Q: The target is a halobacterial output domain-containing protein from an unclassified Haladaptatus, possibly just one domain of it: MHTTNSPHETTNGSRSGERISQRVVLAVANRADVQVNELPPLYDFLDPDALNAVVRSNDADLELSFSFAGYRVTVESDGTVQVRQEA

The starting binder is a nanobody: QVQLQESGGGLVQAGGSLRLSCAASGGLIIDYNMGWFRQAPGKEREFVAASQAGRDILYYADSVRGRFTISRDNAKNTVYLEMNSLKPEDTAVYYCAASTSKSFLPASESNYDFWGQGTQVTVSS

A model of the two together, with the target as the first chain:
């Protein structure tokens, strides 16, 4: 059965957001010194469309900032992820 | 339908700080994406910052990153723009705007349905 997450899909926009969301989760897990599966779901804190809005070409000069797992996360238009502890 | 009124503008020295307020009436800010735009003389209006409805998600233009902070006070039905380390280039009329869009594009003026009248910020050297 080969119908789930088929490799025949060619949508690049979703993949850009998924790569950045993966960077976010990994960055927070590293900062918190925990495994990725110990973090809450990113979907509870962030819509995938928000990441796409920042990293799509022609959206240059934006920064996204949000709270996730007790950390302040920023994502720049070039895909740079920074994680700071919330006070 | 929501109506927006900005306040808190004025004259400030470079390096100084101001806090702008955007008071909403006729609707609750919790139901809207909220944004700040600015227009300097002879320039097109440009995006400054936005707060997405229903989530703690904030957007900033690169030119104000690290200096400006958007926030909400739902009890006062008011949105703020805290501006620090002000530069002469920040001189502009600042506008508050509200969007009902489910596909929010924070930097697109056409995404915003309601606009305030603006408040002048002047930063002298």
């Amino acid at each position: 059965m080969h119908t789930t997450n088929s490799p025949h899909e060619t949508t690049n926009g979703s993949r850009s957001g998924e790569r950045i969301s993966q960077r976010v989760v990994l960055a927070v897990a590293n900062r918190a010194d925990v495994q990725v599966n110990e973090l809450p779901p990113l979907y509870d804190f962030l819509d995938p469309d928000a990441l796409n809005a920042v990293v799509r070409s022609n959206d240059a000069d934006l920064e996204l900032s949000f709270s996730f797992a007790g950390y302040r996360v920023t994502v720049e238009s070039d895909g740079t992820v920074q994680v700071r502890q919330e006070a | 339908q929501v109506q927006l009124q900005e306040s808190g503008g004025g004259l400030v020295q470079a390096g100084g700080s101001l806090r702008l307020s955007c008071a909403a009436s006729g609707g609750l800010i919790i139901d809207y994406n909220m944004g700040w735009f600015r227009q300097a003389p002879g320039k097109e209006r440009e995006f400054v910052a936005a707060s997405q409805a229903g989530r703690d998600i904030l957007y900033y233009a690169d030119s104000v990153r690290g200096r400006f902070t958007i926030s909400r006070d739902n009890a006062k039905n008011t949105v703020y723009l805290e501006m620090n380390s002000l530069k002469p280039e920040d001189t502009a009329v600042y506008y508050c705007a509200a969007s009902t869009s489910k596909s929010f594009l924070p930097a697109s003026e056409s995404n915003y349905d309601f606009w305030g009248q603006g408040t002048q910020v002047t930063v002298s050297s």

How does it sit on the target?

A: Every structure and binding effect here is computed, not measured. Numbering runs sequentially along each chain, without an antibody scheme.

The binder's CDR2 and adjoining framework lie along a target strand. Binder L58, Y60 and D62 form backbone hydrogen bonds with target S65, E63 and D61, respectively, much as in a β-sheet. Binder I57 rests against target L46 and L64, Y59 against V54 and L64, and F47 against L62.

Around these, binder R55 forms a salt bridge with target D47, touches F45 and hydrogen-bonds to the D44 backbone. Binder Q52 also hydrogen-bonds to D47. Binder D56 pairs with target R72, and R65 with E63 and E76. Like charges meet where binder D56 nears target E86 and binder D62 nears target D61.

Q: Each step alters the binder and is compared with the incumbent, the best design so far. Would Y59D with A107I help or hurt the interaction?

A: Hurt, according to the prediction. Binder Y59 covers target V54 and L64, while A107 in CDR3 just grazes L62. The variant cannot be placed reliably, so its contacts are unknown. Aspartate plausibly suits that hydrophobic patch poorly, but the bulkier isoleucine may share the blame.

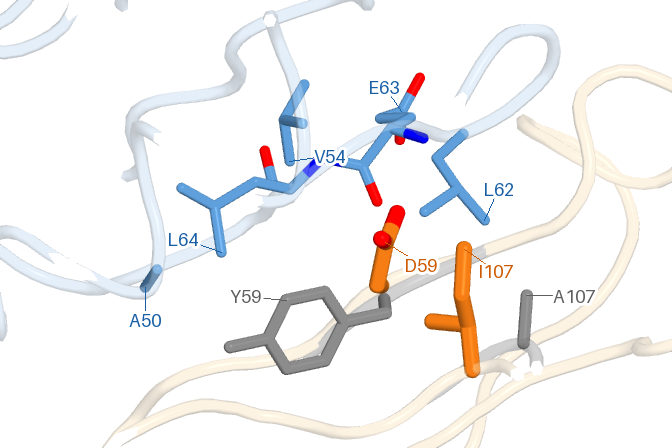
Y59D and A107I laid onto the earlier pose near target V54, L62 and L64, with old side chains gray, new ones orange and target residues blue. Each close-up shows one of several predicted models, with close polar atoms joined by dashes; a bond that most other predictions lack is treated as absent in the text.

Q: After D56L and A107L, does predicted binding go down?

A: Yes, it goes down, and no dependable pose emerges. Leucine at binder position 56 removes the charge near target E86, but cannot keep the salt bridge to R72. That may be a poor trade, although enlarging A107 beside target L62 could also be responsible.

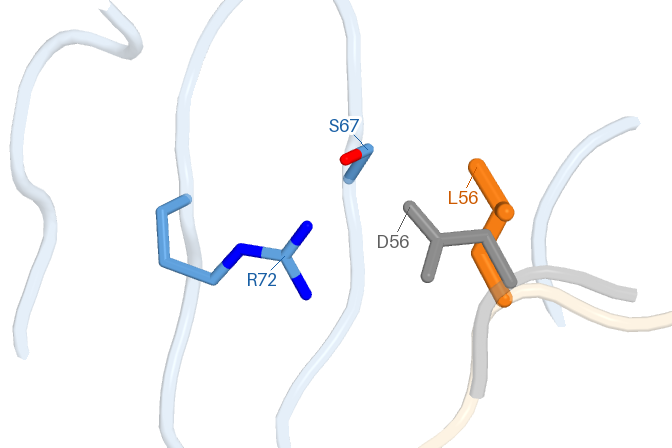
D56L laid onto the earlier pose, with target S67 and R72.

Q: How does Y59K affect the computed favourability of binding?

A: It falls, and the binder's placement becomes uncertain. This substitution comes alone, so the loss belongs to position 59. Lysine is flexible and charged, probably a poor replacement for a ring lying against target V54 and L64.

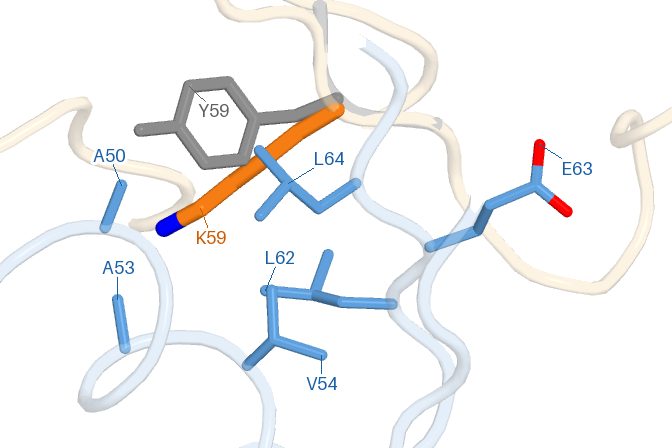
Y59K laid onto the earlier pose, near target V54, L62 and L64.

Q: Is the I57L and L58D variant predicted to bind worse than the incumbent?

A: Yes, worse, with no trustworthy pose. Binder I57 contacts target L46 and L64, and L58 pairs with the S65 backbone. Aspartate could make the same backbone bond, but it is a poor strand former and brings negative charge to an acidic target. This step cannot separate the substitutions.

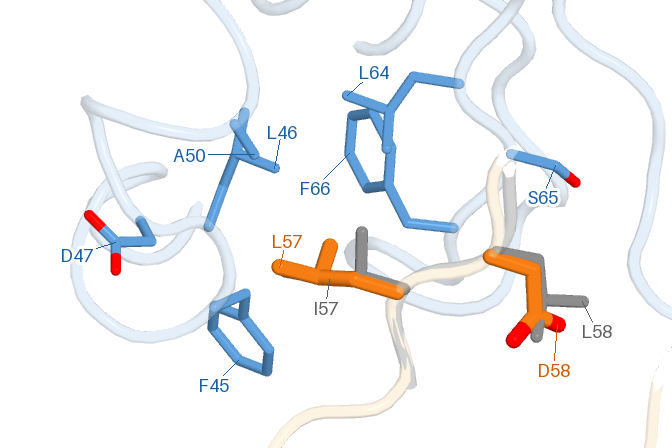
I57L and L58D, with target L46, L64, S65 and F66.

Q: Would R55K help or hurt in the model?

A: Neither, really. The arginine's salt bridge to target D47, bond to the D44 backbone and packing on F45 give way to a lysine that only brushes the stretch from Y43 to D47. Meanwhile, binder A107 settles against target L62. That gain may compensate, or the arginine's contacts may be worth less than they appear. The starting design stays.

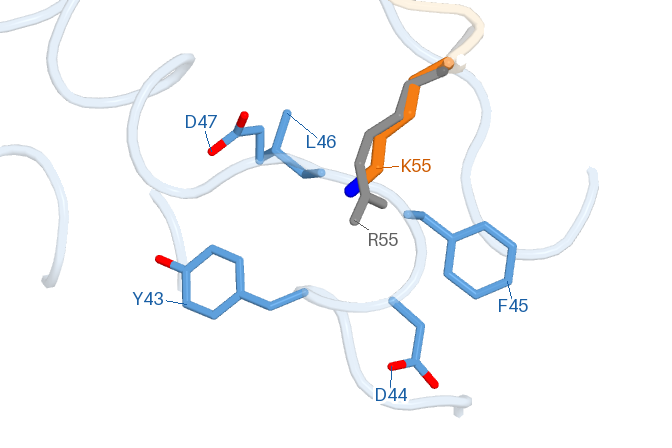
R55K beside target Y43 through D47.

Q: After I57L alone, does the expected binding drop?

A: No, it stays about level, so the substitution is not kept. Leucine preserves the contacts with target L46 and L64 and also reaches F66, without a clear benefit. Its tolerance here points to L58D, or the combination, as the trouble in the earlier pair.

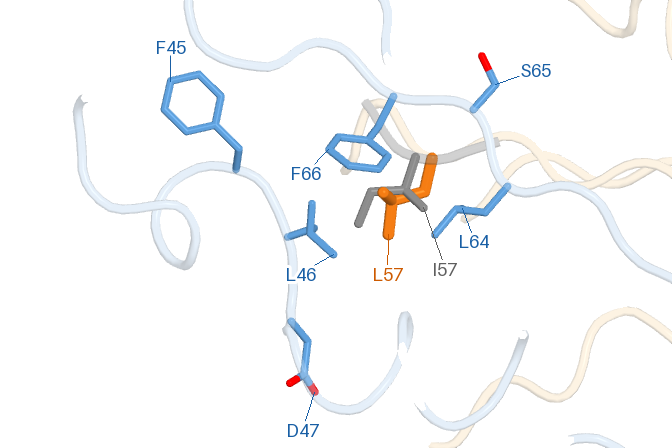
I57L among target L46, L64 and F66.

Q: What do L58T and Y59W do to the predicted favourability of binding?

A: It is essentially unaffected, and the incumbent remains. Binder T58 keeps the backbone bond to target S65, which needs no particular side chain. W59 still lies against L64 but loses V54. Another aromatic residue seems acceptable at 59, at least alongside threonine.

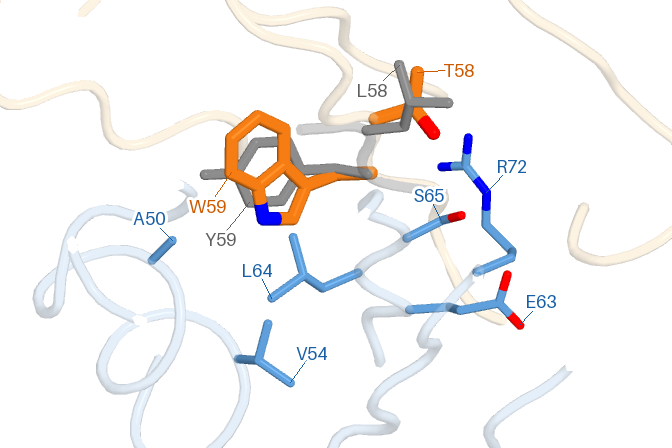
L58T and Y59W, with target V54, L64 and S65.

Q: Does the I57K and L58K variant bind worse than the incumbent in the prediction?

A: Yes, worse, and it finds no convincing position. Lysine at 57 would put a charge where isoleucine meets target L46 and L64, right beside the backbone pairing of binder 58 with S65. Burying a charge is costly, which is a likely explanation, though neither lysine appears alone.

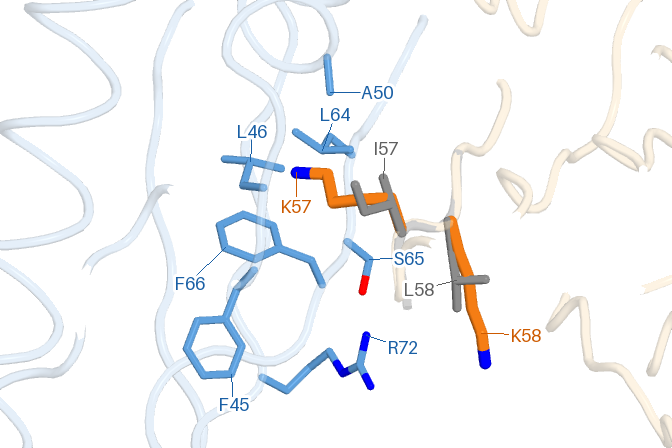
I57K and L58K laid onto the earlier pose, near target L46, L64 and S65.

Q: Are F104L and S108R expected to help or hurt?

A: Help, and this variant becomes the incumbent. Neither CDR3 position holds a steady contact with the target before or after, so the contacts do not explain the gain. Added positive charge might suit the acidic surface around target D59, or the loop might change shape. Neither substitution can take the credit alone.

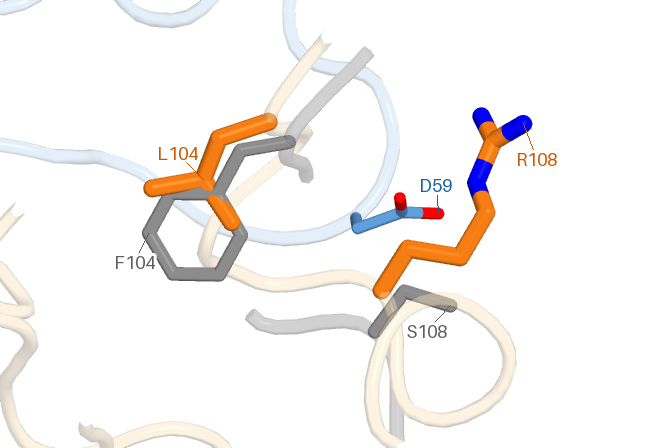
F104L and S108R, with target D59.

Q: With L28T and G54R added, does computed binding go down?

A: No, it goes up instead, and both are carried forward. Binder position 28 in CDR1 and position 54 in CDR2 make no lasting target contact in either version. Another positive charge could attract the acidic target at a distance, but the contacts leave the gain unexplained.

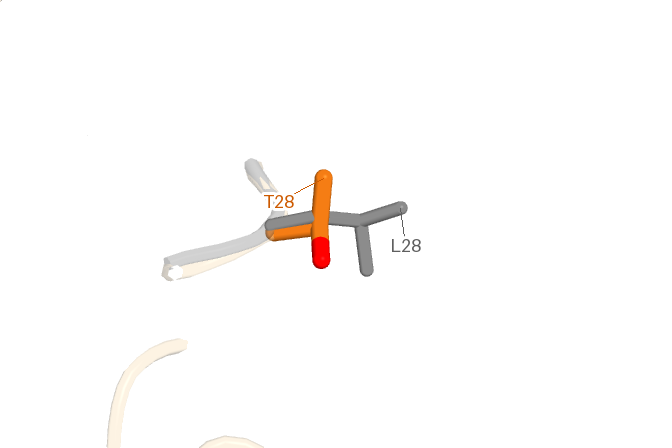
L28T, with no target residue close enough to be drawn.

Q: How is the modelled favourability affected by Y59R with R108Y?

A: It drops sharply, and the pose is no longer reliable. In the present incumbent, binder Y59 lies against target L64, and R108 now forms a salt bridge with target D59. The variant removes that bridge's positive partner and again puts a charge at binder 59. Either could hurt, and the second echoes Y59K.

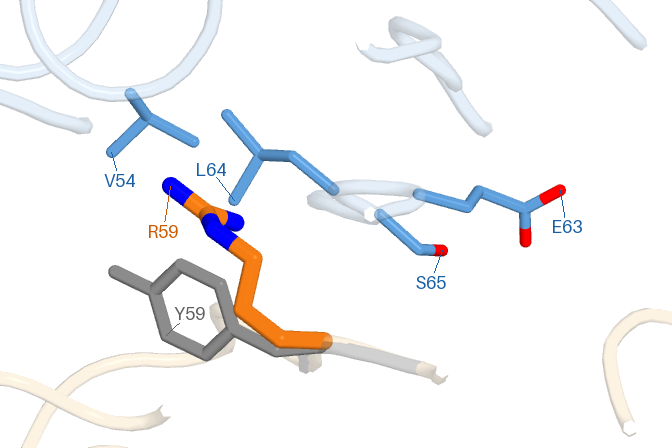
Y59R laid onto the earlier pose, near target V54, E63 and L64.

Q: Is the L58T and P106A variant a worse predicted binder than the incumbent?

A: Yes, worse. Binder T58 keeps the backbone pairing with target S65 and even adds a hydrogen bond to that backbone. In CDR3, P106 lightly touches target L62, whereas alanine makes no steady contact. Losing proline's rigidity may loosen the loop. Since L58T appeared earlier in a neutral pair, P106A is a reasonable suspect, but it is not isolated.

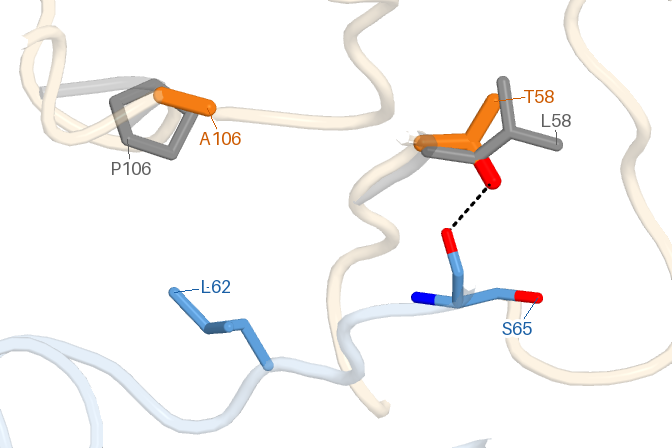
L58T and P106A, with target L62 and S65.

Q: Would I57F help or hurt the predicted interaction?

A: Hurt, and badly. Binder I57 rests on target L46 in the incumbent, while the phenylalanine variant has no credible placement. The site accepted leucine, so the likely problem is size and shape: a rigid ring may not fit while the neighbouring backbones stay paired.

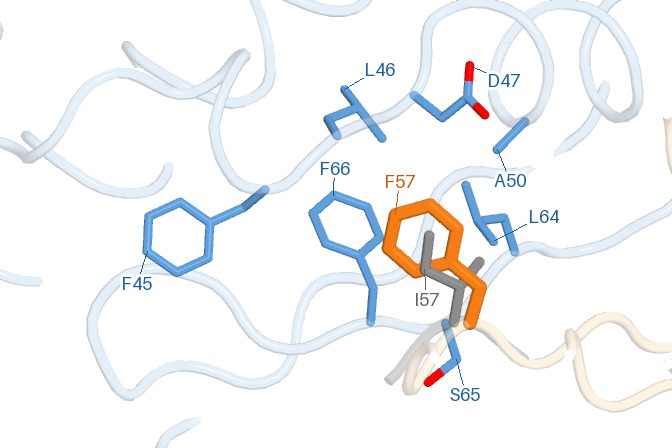
I57F, with target F45, L46, L64 and F66.

Q: After Y59V, does binding go down in the model?

A: Yes, it goes down. Binder Y59 contacts target L64, and valine touches both L64 and L62, so reaching another residue is no guarantee of improvement. Together with the tryptophan and charged variants, this suggests that position 59 prefers a broad aromatic face.

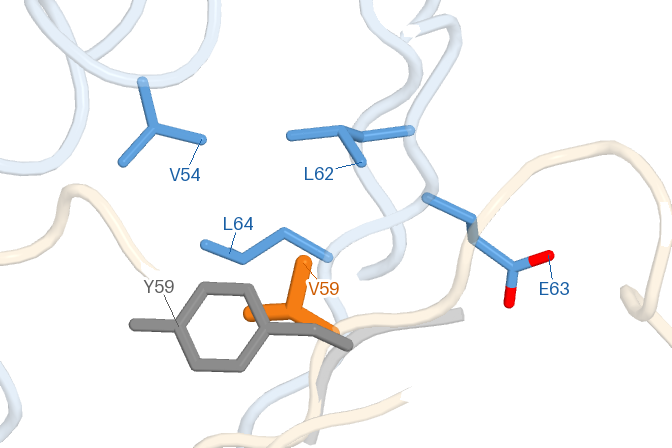
Y59V, with target V54, L62 and L64.

Q: What does I57V do to the computed favourability of binding?

A: It rises greatly, making this the new incumbent. Where isoleucine touches target L46, valine touches L46 and L64. Binder R55 also gains packing against L46 and a hydrogen bond to the Y43 backbone. Valine is one methyl group smaller and still favours a strand, so it may let CDR2 seat more closely.

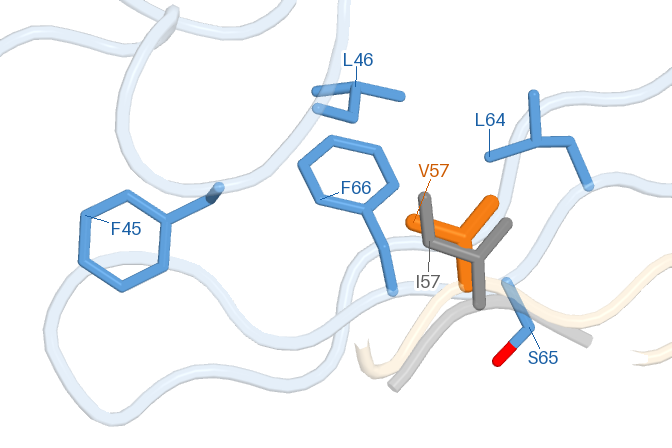
I57V among target F45, L46, L64 and F66.

Q: Is the V57I and L58T variant predicted to be worse than the incumbent?

A: Yes, far worse. Binder I57 still meets target L46 and L64, and T58 still pairs with S65. However, binder R55 loses its L46 packing and trades the Y43 backbone for that of D44, while A107 loses its hold on target L62. This largely reverses the previous step, suggesting that the extra methyl disturbs the surrounding fit, though L58T may contribute.

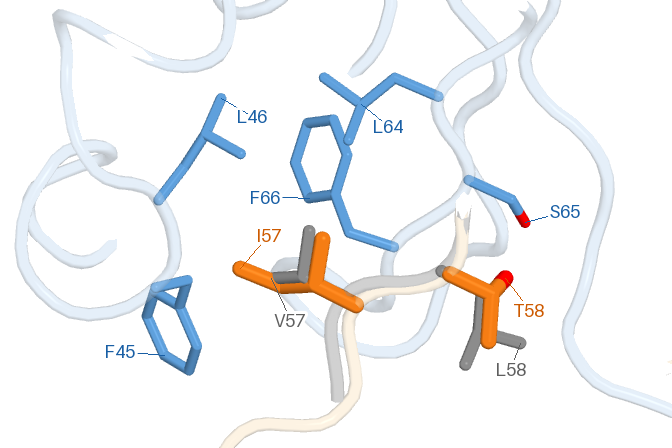
V57I and L58T, with target L46, L64 and S65.

Q: Which design is best overall?

A: The one carrying L28T, G54R, I57V, F104L and S108R: QVQLQESGGGLVQAGGSLRLSCAASGGTIIDYNMGWFRQAPGKEREFVAASQARRDVLYYADSVRGRFTISRDNAKNTVYLEMNSLKPEDTAVYYCAASTSKSLLPARESNYDFWGQGTQVTVSS

It is predicted to bind far better than the start, with a confidently modelled interface. The backbone pairing persists, and CDR3 now contributes: binder L104 lies against target D49 and A50, A107 against L62, and R108 forms a salt bridge with D59.

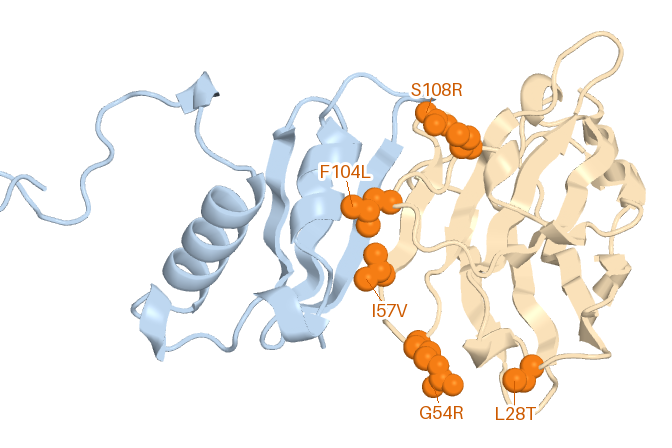
The whole final complex, with the target pale blue, the binder pale orange and side chains that differ from the start as orange spheres.

Q: What does this target want from a binder?

A: The predictions favor backbone pairing of binder positions 58, 60 and 62 with target S65, E63 and D61, supported by well-fitted hydrophobic side chains. Position 57 does best with a small valine against target L46 and L64. Position 59 favors an aromatic ring over V54 and L64, while binder F47 and A107 cover L62.

Around that core, the favored design places binder D56 opposite target R72, R65 opposite E63 and E76, and R108 opposite D59, though none of these pairings is tested alone. Position 55 accepts arginine or lysine, at least in the starting design.

The predictions argue against a bulky ring at 57 and against lysine or valine at 59. With less certainty, because the substitutions come in pairs, they also discourage other charges at 57 through 59, larger residues at 107, and the loss of D56, P106 or R108.